Side-chain replacements in a minibinder against a DUF1579 domain-containing protein

The target is a DUF1579 domain-containing protein from Actinomycetes.

Target sequence: MSENAEFEMPVPHPALKRLDFLVGSWDLKGSTVEGPMGPATEITGWETYEWMEGGFFLVHRWTSTFEVAGAQVVDSGYEFYDYDPATERYRTHFFNSLGPYDETGSKYHGGFDGDALVVTGPARIIRTPGADGSVTVDSEVPVGDDRWAPMMTYTLTRTSGES

Starting binder sequence: MTEEEAKKRYEELQEKARDIFRKIFKYSPQELLLKLMDLLADIAKLVEENKDYFDKVFPDEPGAAEKMIEKYKKFALEASKILEEFAEKEFK

A model of the two together, with the target as the first chain:
């Protein structure tokens, strides 16, 4: 038996299509949550999600503005979603404008809980689609013993189309 | 202090705020809140000692220095209450 298996070009994993609900441009509005970051403050900005050529990565880009102890912070960055069939989980590769993270600080993993996309790494981020087409995003920080405390909550509303 | 010194100090405190947020996931909730309270105290003191400068650099907000001081004092009060709540939960 000298037959070699034919090489086939990789195709994006079907689970990635479930991320399609994020695709597009969004206005961001919400609040930091009273807690570890102090009193609640407004957060505003925008996000985009678009498929990279080839369909293997969903590219998330954002800019948000809020306050930390009264000082304004602008957080912007890139996050790349793919799917790991070996663990059957989505994963993200996160980079922002406030400085480099080590390997553990730039990785998230997760999946869906019902309709909500839940990814966990240095924080837990929950994206919940609404019936009106909006997406609610809740960010949580670890507080020990598998507990999480709210840090930010905001709503993504689709930017008016102009095609 | 001079206006030049106040400007430089304010820039240093703003960078400290960015550094705290950059490291947000490395702190316990209590450590984070204490660091924010310390930063608030430094900013409030700087603004109180340099009101004329801060009123000048924010000309579109009459009374900007006083508003900044009030905001930081309110933050400190609320942060103290939040820290007490964390201490009660950790005590359990």
């Amino acid at each position: 038996m000298s037959e070699n298996a034919e090489f086939e070009m990789p195709v994006p994993h079907p689970a990635l299509k479930r991320l399609d609900f994020l695709v597009g441009s969004w206005d961001l509005k919400g609040s930091t949550v009273e807690g570890p970051m102090g009193p609640a403050t407004e957060i505003t900005g925008w996000e985009t999600y678009e498929w990279m050529e080839g369909g293997f990565f969903l590219v998330h880009r954002w800019t948000s503005t809020f306050e930390v102890a009264g000082a304004q912070v602008v957080d912007s960055g890139y996050e790349f979603y793919d799917y790991d069939p070996a663990t059957e989980r989505y994963r993200t590769h996160f980079f922002n404008s406030l400085g480099p993270y080590d390997e553990t600080g730039s990785k998230y993993h997760g999946g869906f809980d019902g309709d909500a996309l839940v990814v966990t790494g240095p924080a837990r981020i929950i994206r919940t689609p609404g019936a009106d087409g909006s997406v609610t995003v809740d960010s949580e920080v670890p507080v020990g013993d598998d507990r999480w405390a709210p840090m930010m909550t905001y709503t993504l509303t689709r930017t008016s189309g102009e095609s | 202090m001079t206006e030049e010194e106040a400007k430089k100090r304010y820039e240093e405190l703003q960078e400290k705020a960015r550094d705290i947020f950059r490291k947000i996931f490395k702190y316990s909730p209590q450590e984070l809140l204490l660091k924010l309270m310390d930063l608030l105290a430094d900013i409030a003191k700087l603004v109180e000692e340099n009101k004329d400068y801060f009123d000048k650099v924010f000309p579109d907000e009459p009374g900007a220095a006083e508003k900044m001081i009030e905001k930081y004092k309110k933050f400190a009060l609320e942060a103290s209450k939040i820290l007490e709540e964390f201490a009660e939960k950790e005590f359990k």

All structures and binding effects described here are computed, not measured.

In round 1, the binder variant A17L, R22E, F86Y has lower predicted affinity than the starting design. Beforehand, A17 in helix 1 rests against target V68, R22 touches target L98 and hydrogen-bonds to its backbone, and F86 in helix 4 has no stable partner. The variant cannot be placed reliably. Crowding at position 17 or charge reversal at 22 could be responsible, but their effects are not separated. The start remains the working design.

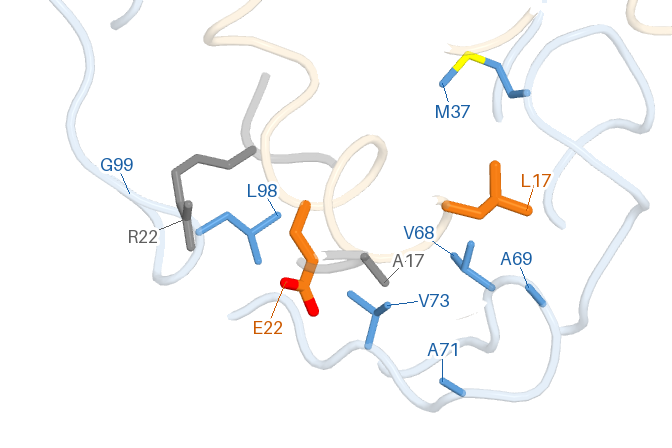
R22E and A17L near target V68 and L98, with old side chains gray, new ones orange and target residues blue. Dashes in these pictures mark polar contacts in a single prediction; only those that persist from model to model count as bonds in the text.

The round 2 replacement, L39D, looks like a step backward in predicted binding. Binder L39 in helix 2 lies against target A69, and the aspartate variant yields no dependable pose. A charge is probably a poor substitute at this nonpolar contact.

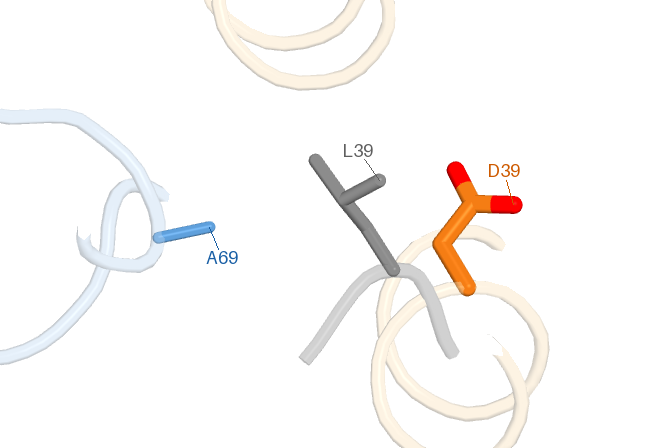
L39D beside target A69.

Round 3 combines A17M, P29F and F86N, and is predicted to bind more loosely than the working design. The replacements enlarge the binder residue facing target V68, remove the helix 2 proline touching target V143 and make position 86 polar. With no trustworthy pose, the loss cannot be assigned to any one of them.

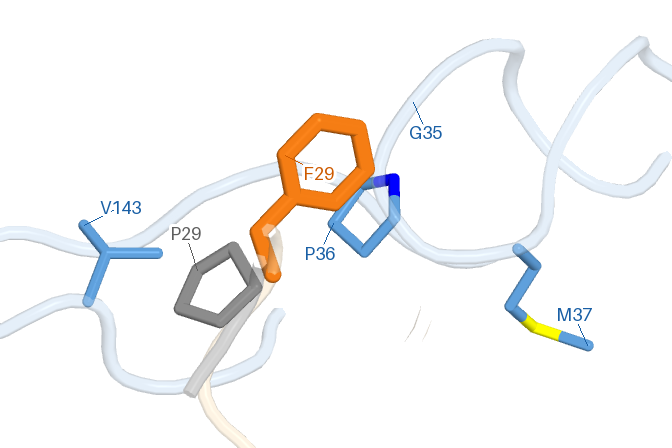
P29F near target P36 and V143, with the variant overlaid on the earlier design's pose.

For F21D in round 4, predicted binding worsens. Binder F21 extends from helix 1 into a hydrophobic patch formed by target M37, F66, V68, V73, L98 and M152. The variant has no well-defined placement, plausibly because aspartate covers little of this surface and is costly to strip of water.

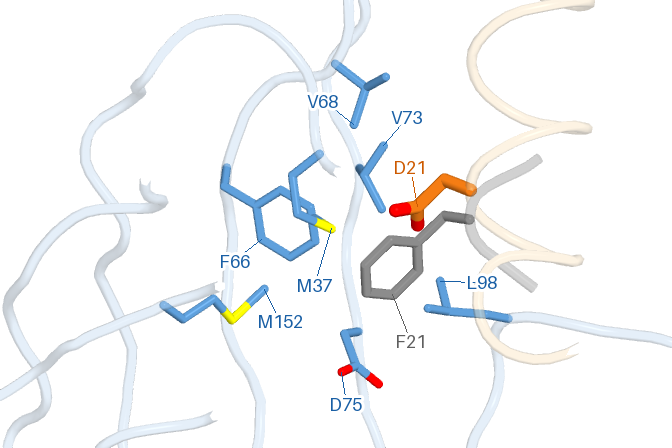
F21D among target M37, F66, V68, V73, L98 and M152.

Round 5 tests F75Y, and the predicted outcome is a large gain of affinity. Binder F75 in helix 4 lies against target G38 and P39. Tyrosine keeps those contacts, reaches target E34 and G35, and hydrogen-bonds to E34, suggesting that a ring with a hydroxyl suits this loop. The pose also shifts. Binder Q14 gains a hydrogen bond to the target G70 backbone, R18 meets target A71 and P29 meets target P142. Binder R22 loses its hydrogen bond, while F25 and L32 leave target V141 and P36, respectively. F75Y is carried forward.

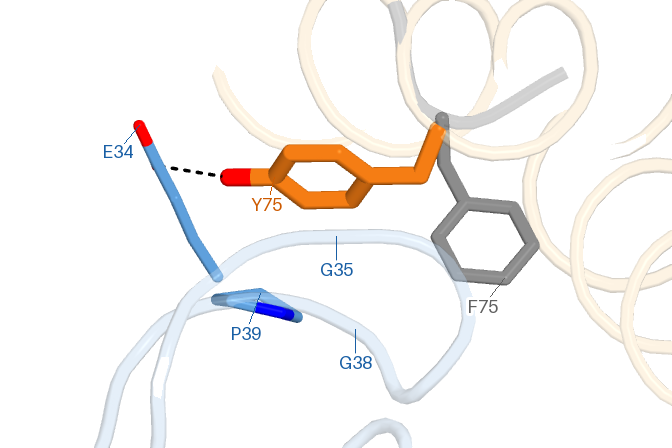
F75Y with target E34, G35, G38 and P39, the earlier binder overlaid on the variant's pose.

In round 6, variant R22L has greatly decreased predicted affinity relative to the working design. Binder R22 still touches target L98, though without its hydrogen bond, and the leucine variant cannot be positioned with confidence. Leucine could in principle pack there too, so the contacts do not explain the loss.

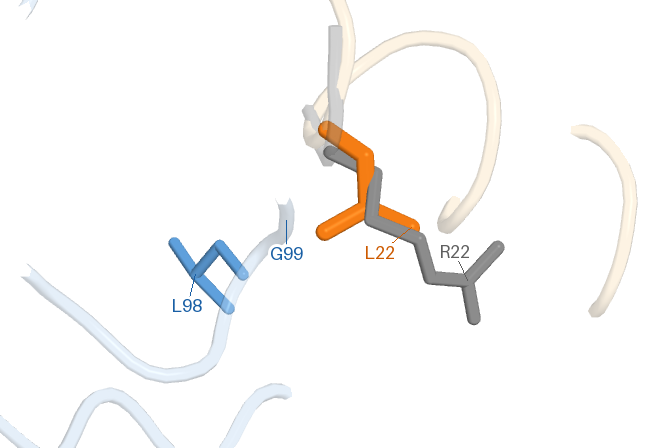
R22L beside target L98 and G99.

The L40N variant of round 7 looks like a setback for predicted binding. In helix 2, leucine's packing against target P36 gives way to a hydrogen bond with that residue's backbone. Binder P29 gains target G144, but L33 leaves target P36 and Y72 loses its hydrogen bond to the target A69 backbone. In this setting, the new bond apparently does not offset the losses.

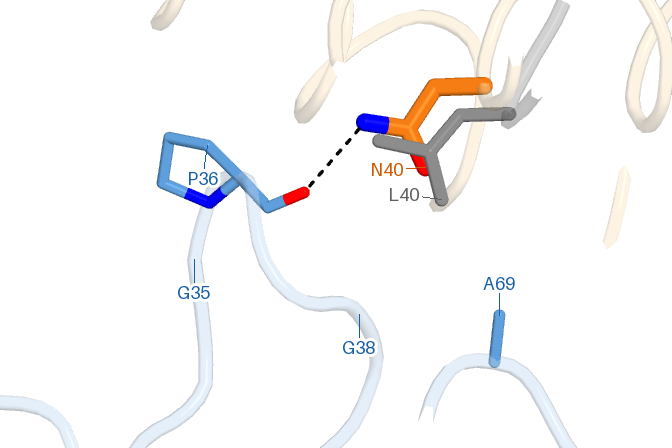
L40N near target G35, P36, G38 and A69.

Round 8 introduces A17Y, Y72I and E78Q, and is expected to bind much more loosely. In helix 4 of the working design, Y72 contacts target P39 and A69 and bonds to the A69 backbone, while E78 only grazes target G35 and P36. No reliable pose emerges. Removing the Y72 bond or pushing a large ring toward target V68 could each contribute.

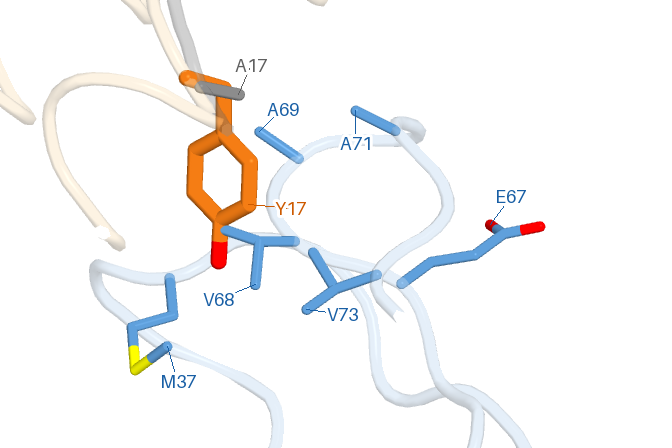
A17Y near target M37, V68 and A71, with the variant overlaid on the earlier design's pose.

With R22L, L40N and F86L together in round 9, predicted binding improves. Binder L22 has no persistent target contact, and N40 again bonds to the target P36 backbone. Binder F86 by now touches target V143 and G144, and leucine extends that contact to D145. Binder Q14 leaves target A71 and moves its hydrogen bond from the backbone of target G70 to that of A69, while R18 takes over from A17 against target V68.

R22L and L40N are each unfavorable alone, so their effects appear to depend on context. F86L may compensate for them, but it is not tested separately. All three join F75Y in the working design.

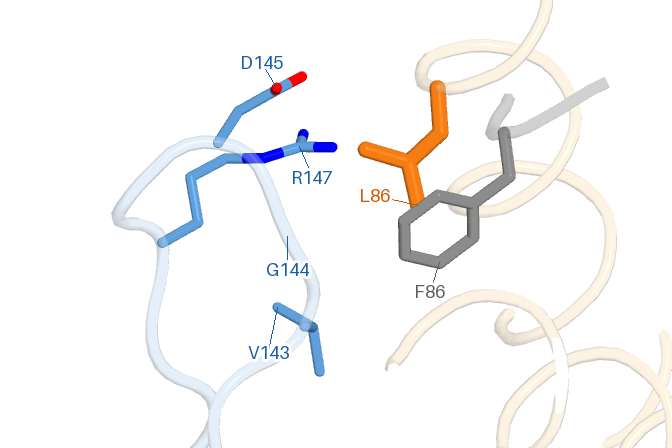
F86L beside target V143, G144, D145 and R147.

For Q14L in round 10, the predicted outcome is a large loss of affinity. Leucine at this helix 1 position contacts target A69 and G70, and binder L22 gains target L98. Leucine's side chain cannot reproduce glutamine's hydrogen bond to the A69 backbone, however, which suggests that this bond is worth more than the added packing.

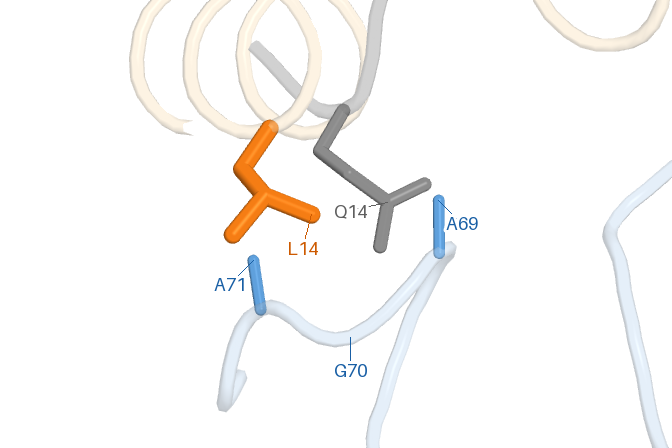
Q14L beside target A69, G70 and A71.

In round 11, variant F25V, L33Q, K89L has far lower predicted affinity than the working design. In helix 1, V25 keeps target P122 but exchanges A123 for Y101. Binder position 33 in helix 2 still only brushes target V143, and position 89 in helix 4 still touches target D145, now without a complementary charge. Despite new helix 1 contacts with target methionines, binder F21 loses target L98, and Y75 packs less extensively on its loop. Lost aromatic bulk and lost charge are both possible causes.

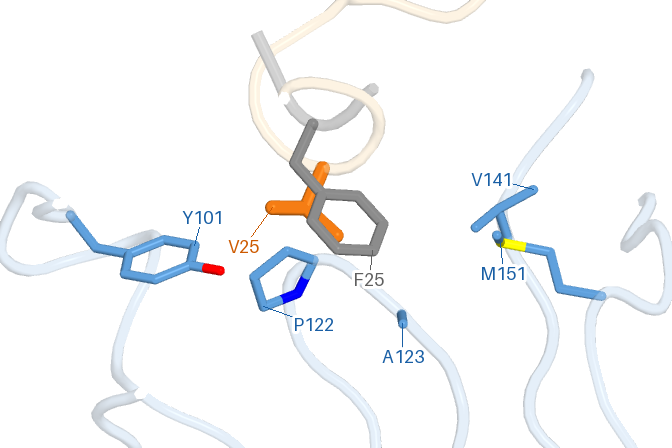
F25V among target Y101, P122, A123, V141 and M151.

The F21K variant of round 12 looks like a large step backward in modelled binding. Lysine retains target M37 and V68 and bonds to the M37 backbone, but gives up target F66 and L98. Binder L86 and K89 also leave target D145. Together with F21D, this suggests that the patch accepts neither charge in place of the ring.

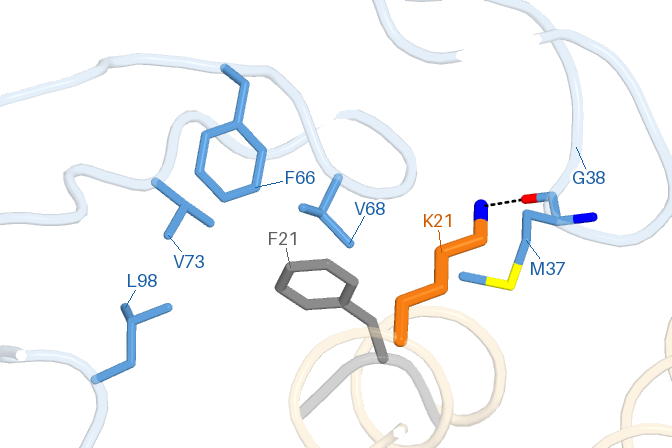
F21K among target M37, F66, V68 and L98.

Round 13 brings together F21V, N40D and Y75I, and is predicted to bind far more loosely. No credible pose is available, so any explanation rests on chemistry. Valine offers less surface to the hydrophobic patch, aspartate lacks asparagine's donor for the target P36 backbone, and isoleucine has no hydroxyl for target E34. Their individual costs are unknown.

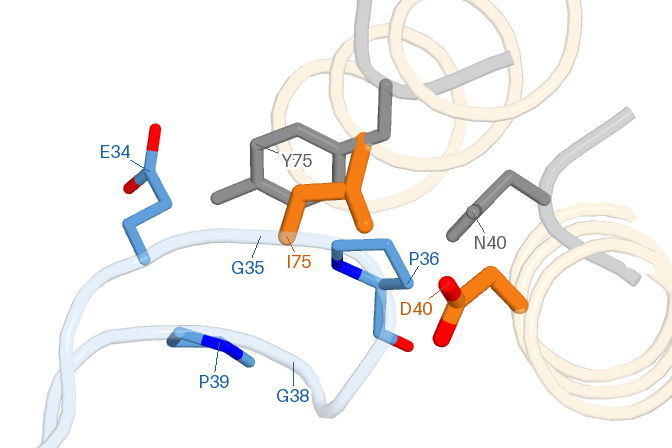
Y75I and N40D near target E34, G35, P36, G38 and P39.

With Q14N, K71R and Y75F in round 14, computed binding worsens. The shorter N14 touches target A69 without bonding to it, and F75 keeps the loop packing but loses the hydrogen bond to target E34. Binder R71 in helix 4 forms a salt bridge with that glutamate, which seems insufficient to make up for the missing bonds.

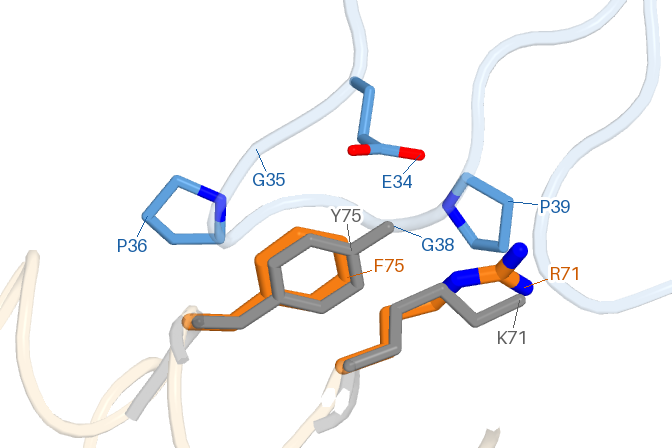
Y75F and K71R near target E34, G35, P36, G38 and P39.

Round 15 tests I24A, P29E and K81L, with a large predicted loss of affinity. Binder I24 in helix 1 contacts target M37 and V141, whereas alanine only skims V141 and M151. Binder position 29 moves from target V143 and G144 to P142, and position 81 in helix 4 remains without a stable partner. Although some packing is gained elsewhere, binder Q14 and Y75 lose their hydrogen bonds and F21 loses target L98, suggesting a disturbance across the interface.

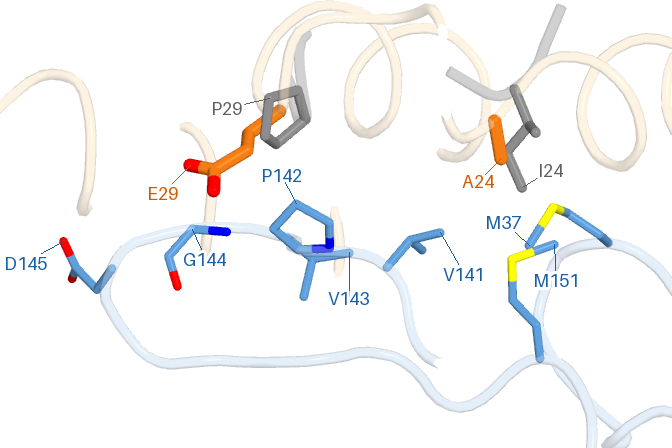
P29E and I24A near target M37, V141, P142, V143, G144 and M151.

In round 16, variant K71Y roughly matches the working design in predicted affinity. Binder K71 makes only glancing contact with target E34 and P39. Tyrosine lies against target E34, G38 and P39 and bonds to the backbone of G35 and G38. Binder I20 and N40 also gain packing, but I24, Y75 and A79 lose target M37, G38 and P36, respectively. These exchanges may cancel, and K71Y is not kept.

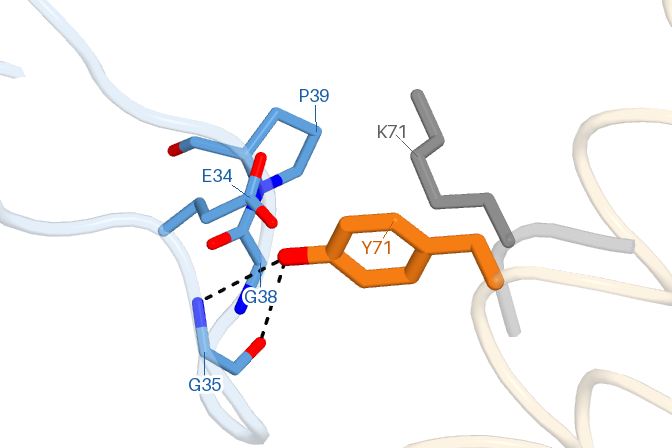
K71Y beside target E34, G35, G38 and P39.

The best design overall is that of round 9, carrying R22L, L40N, F75Y and F86L. Its interface is modelled with confidence, and its predicted binding is far better than that of the start.

Final binder sequence: MTEEEAKKRYEELQEKARDIFLKIFKYSPQELLLKLMDLNADIAKLVEENKDYFDKVFPDEPGAAEKMIEKYKKYALEASKILEELAEKEFK

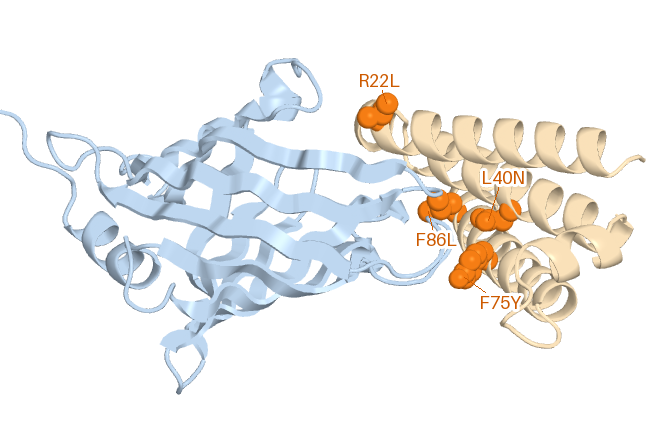
The final complex, with the target pale blue, the binder pale orange and side chains that differ from the start as orange spheres.

Against this target, the predictions favor a hydrophobic center supported by hydrogen bonds to loops. Binder F21 covers target M37, F66, V68 and L98, flanked by nonpolar I24, F25 and L36. Tyrosine at binder position 75, packing along the target E34 loop and bonding to E34, gives the clearest single gain. Glutamine is favored at position 14, where it reaches the target A69 backbone. Binder P29, I82 and L86 gather around target V143, while E85 pairs with target R147 and K89 touches target D145. Binder L22 and N40 are favored only in combination with each other and L86.

The predictions argue against charge at binder position 21, aspartate at 39 and loss of the hydrogen bonds at 14 and 75. Larger residues at 17 and smaller ones at 24 or 25 also look unfavorable, although that evidence comes only from combined replacements. Extra contacts at position 71 bring no predicted gain, so a new interaction is best weighed against those it displaces.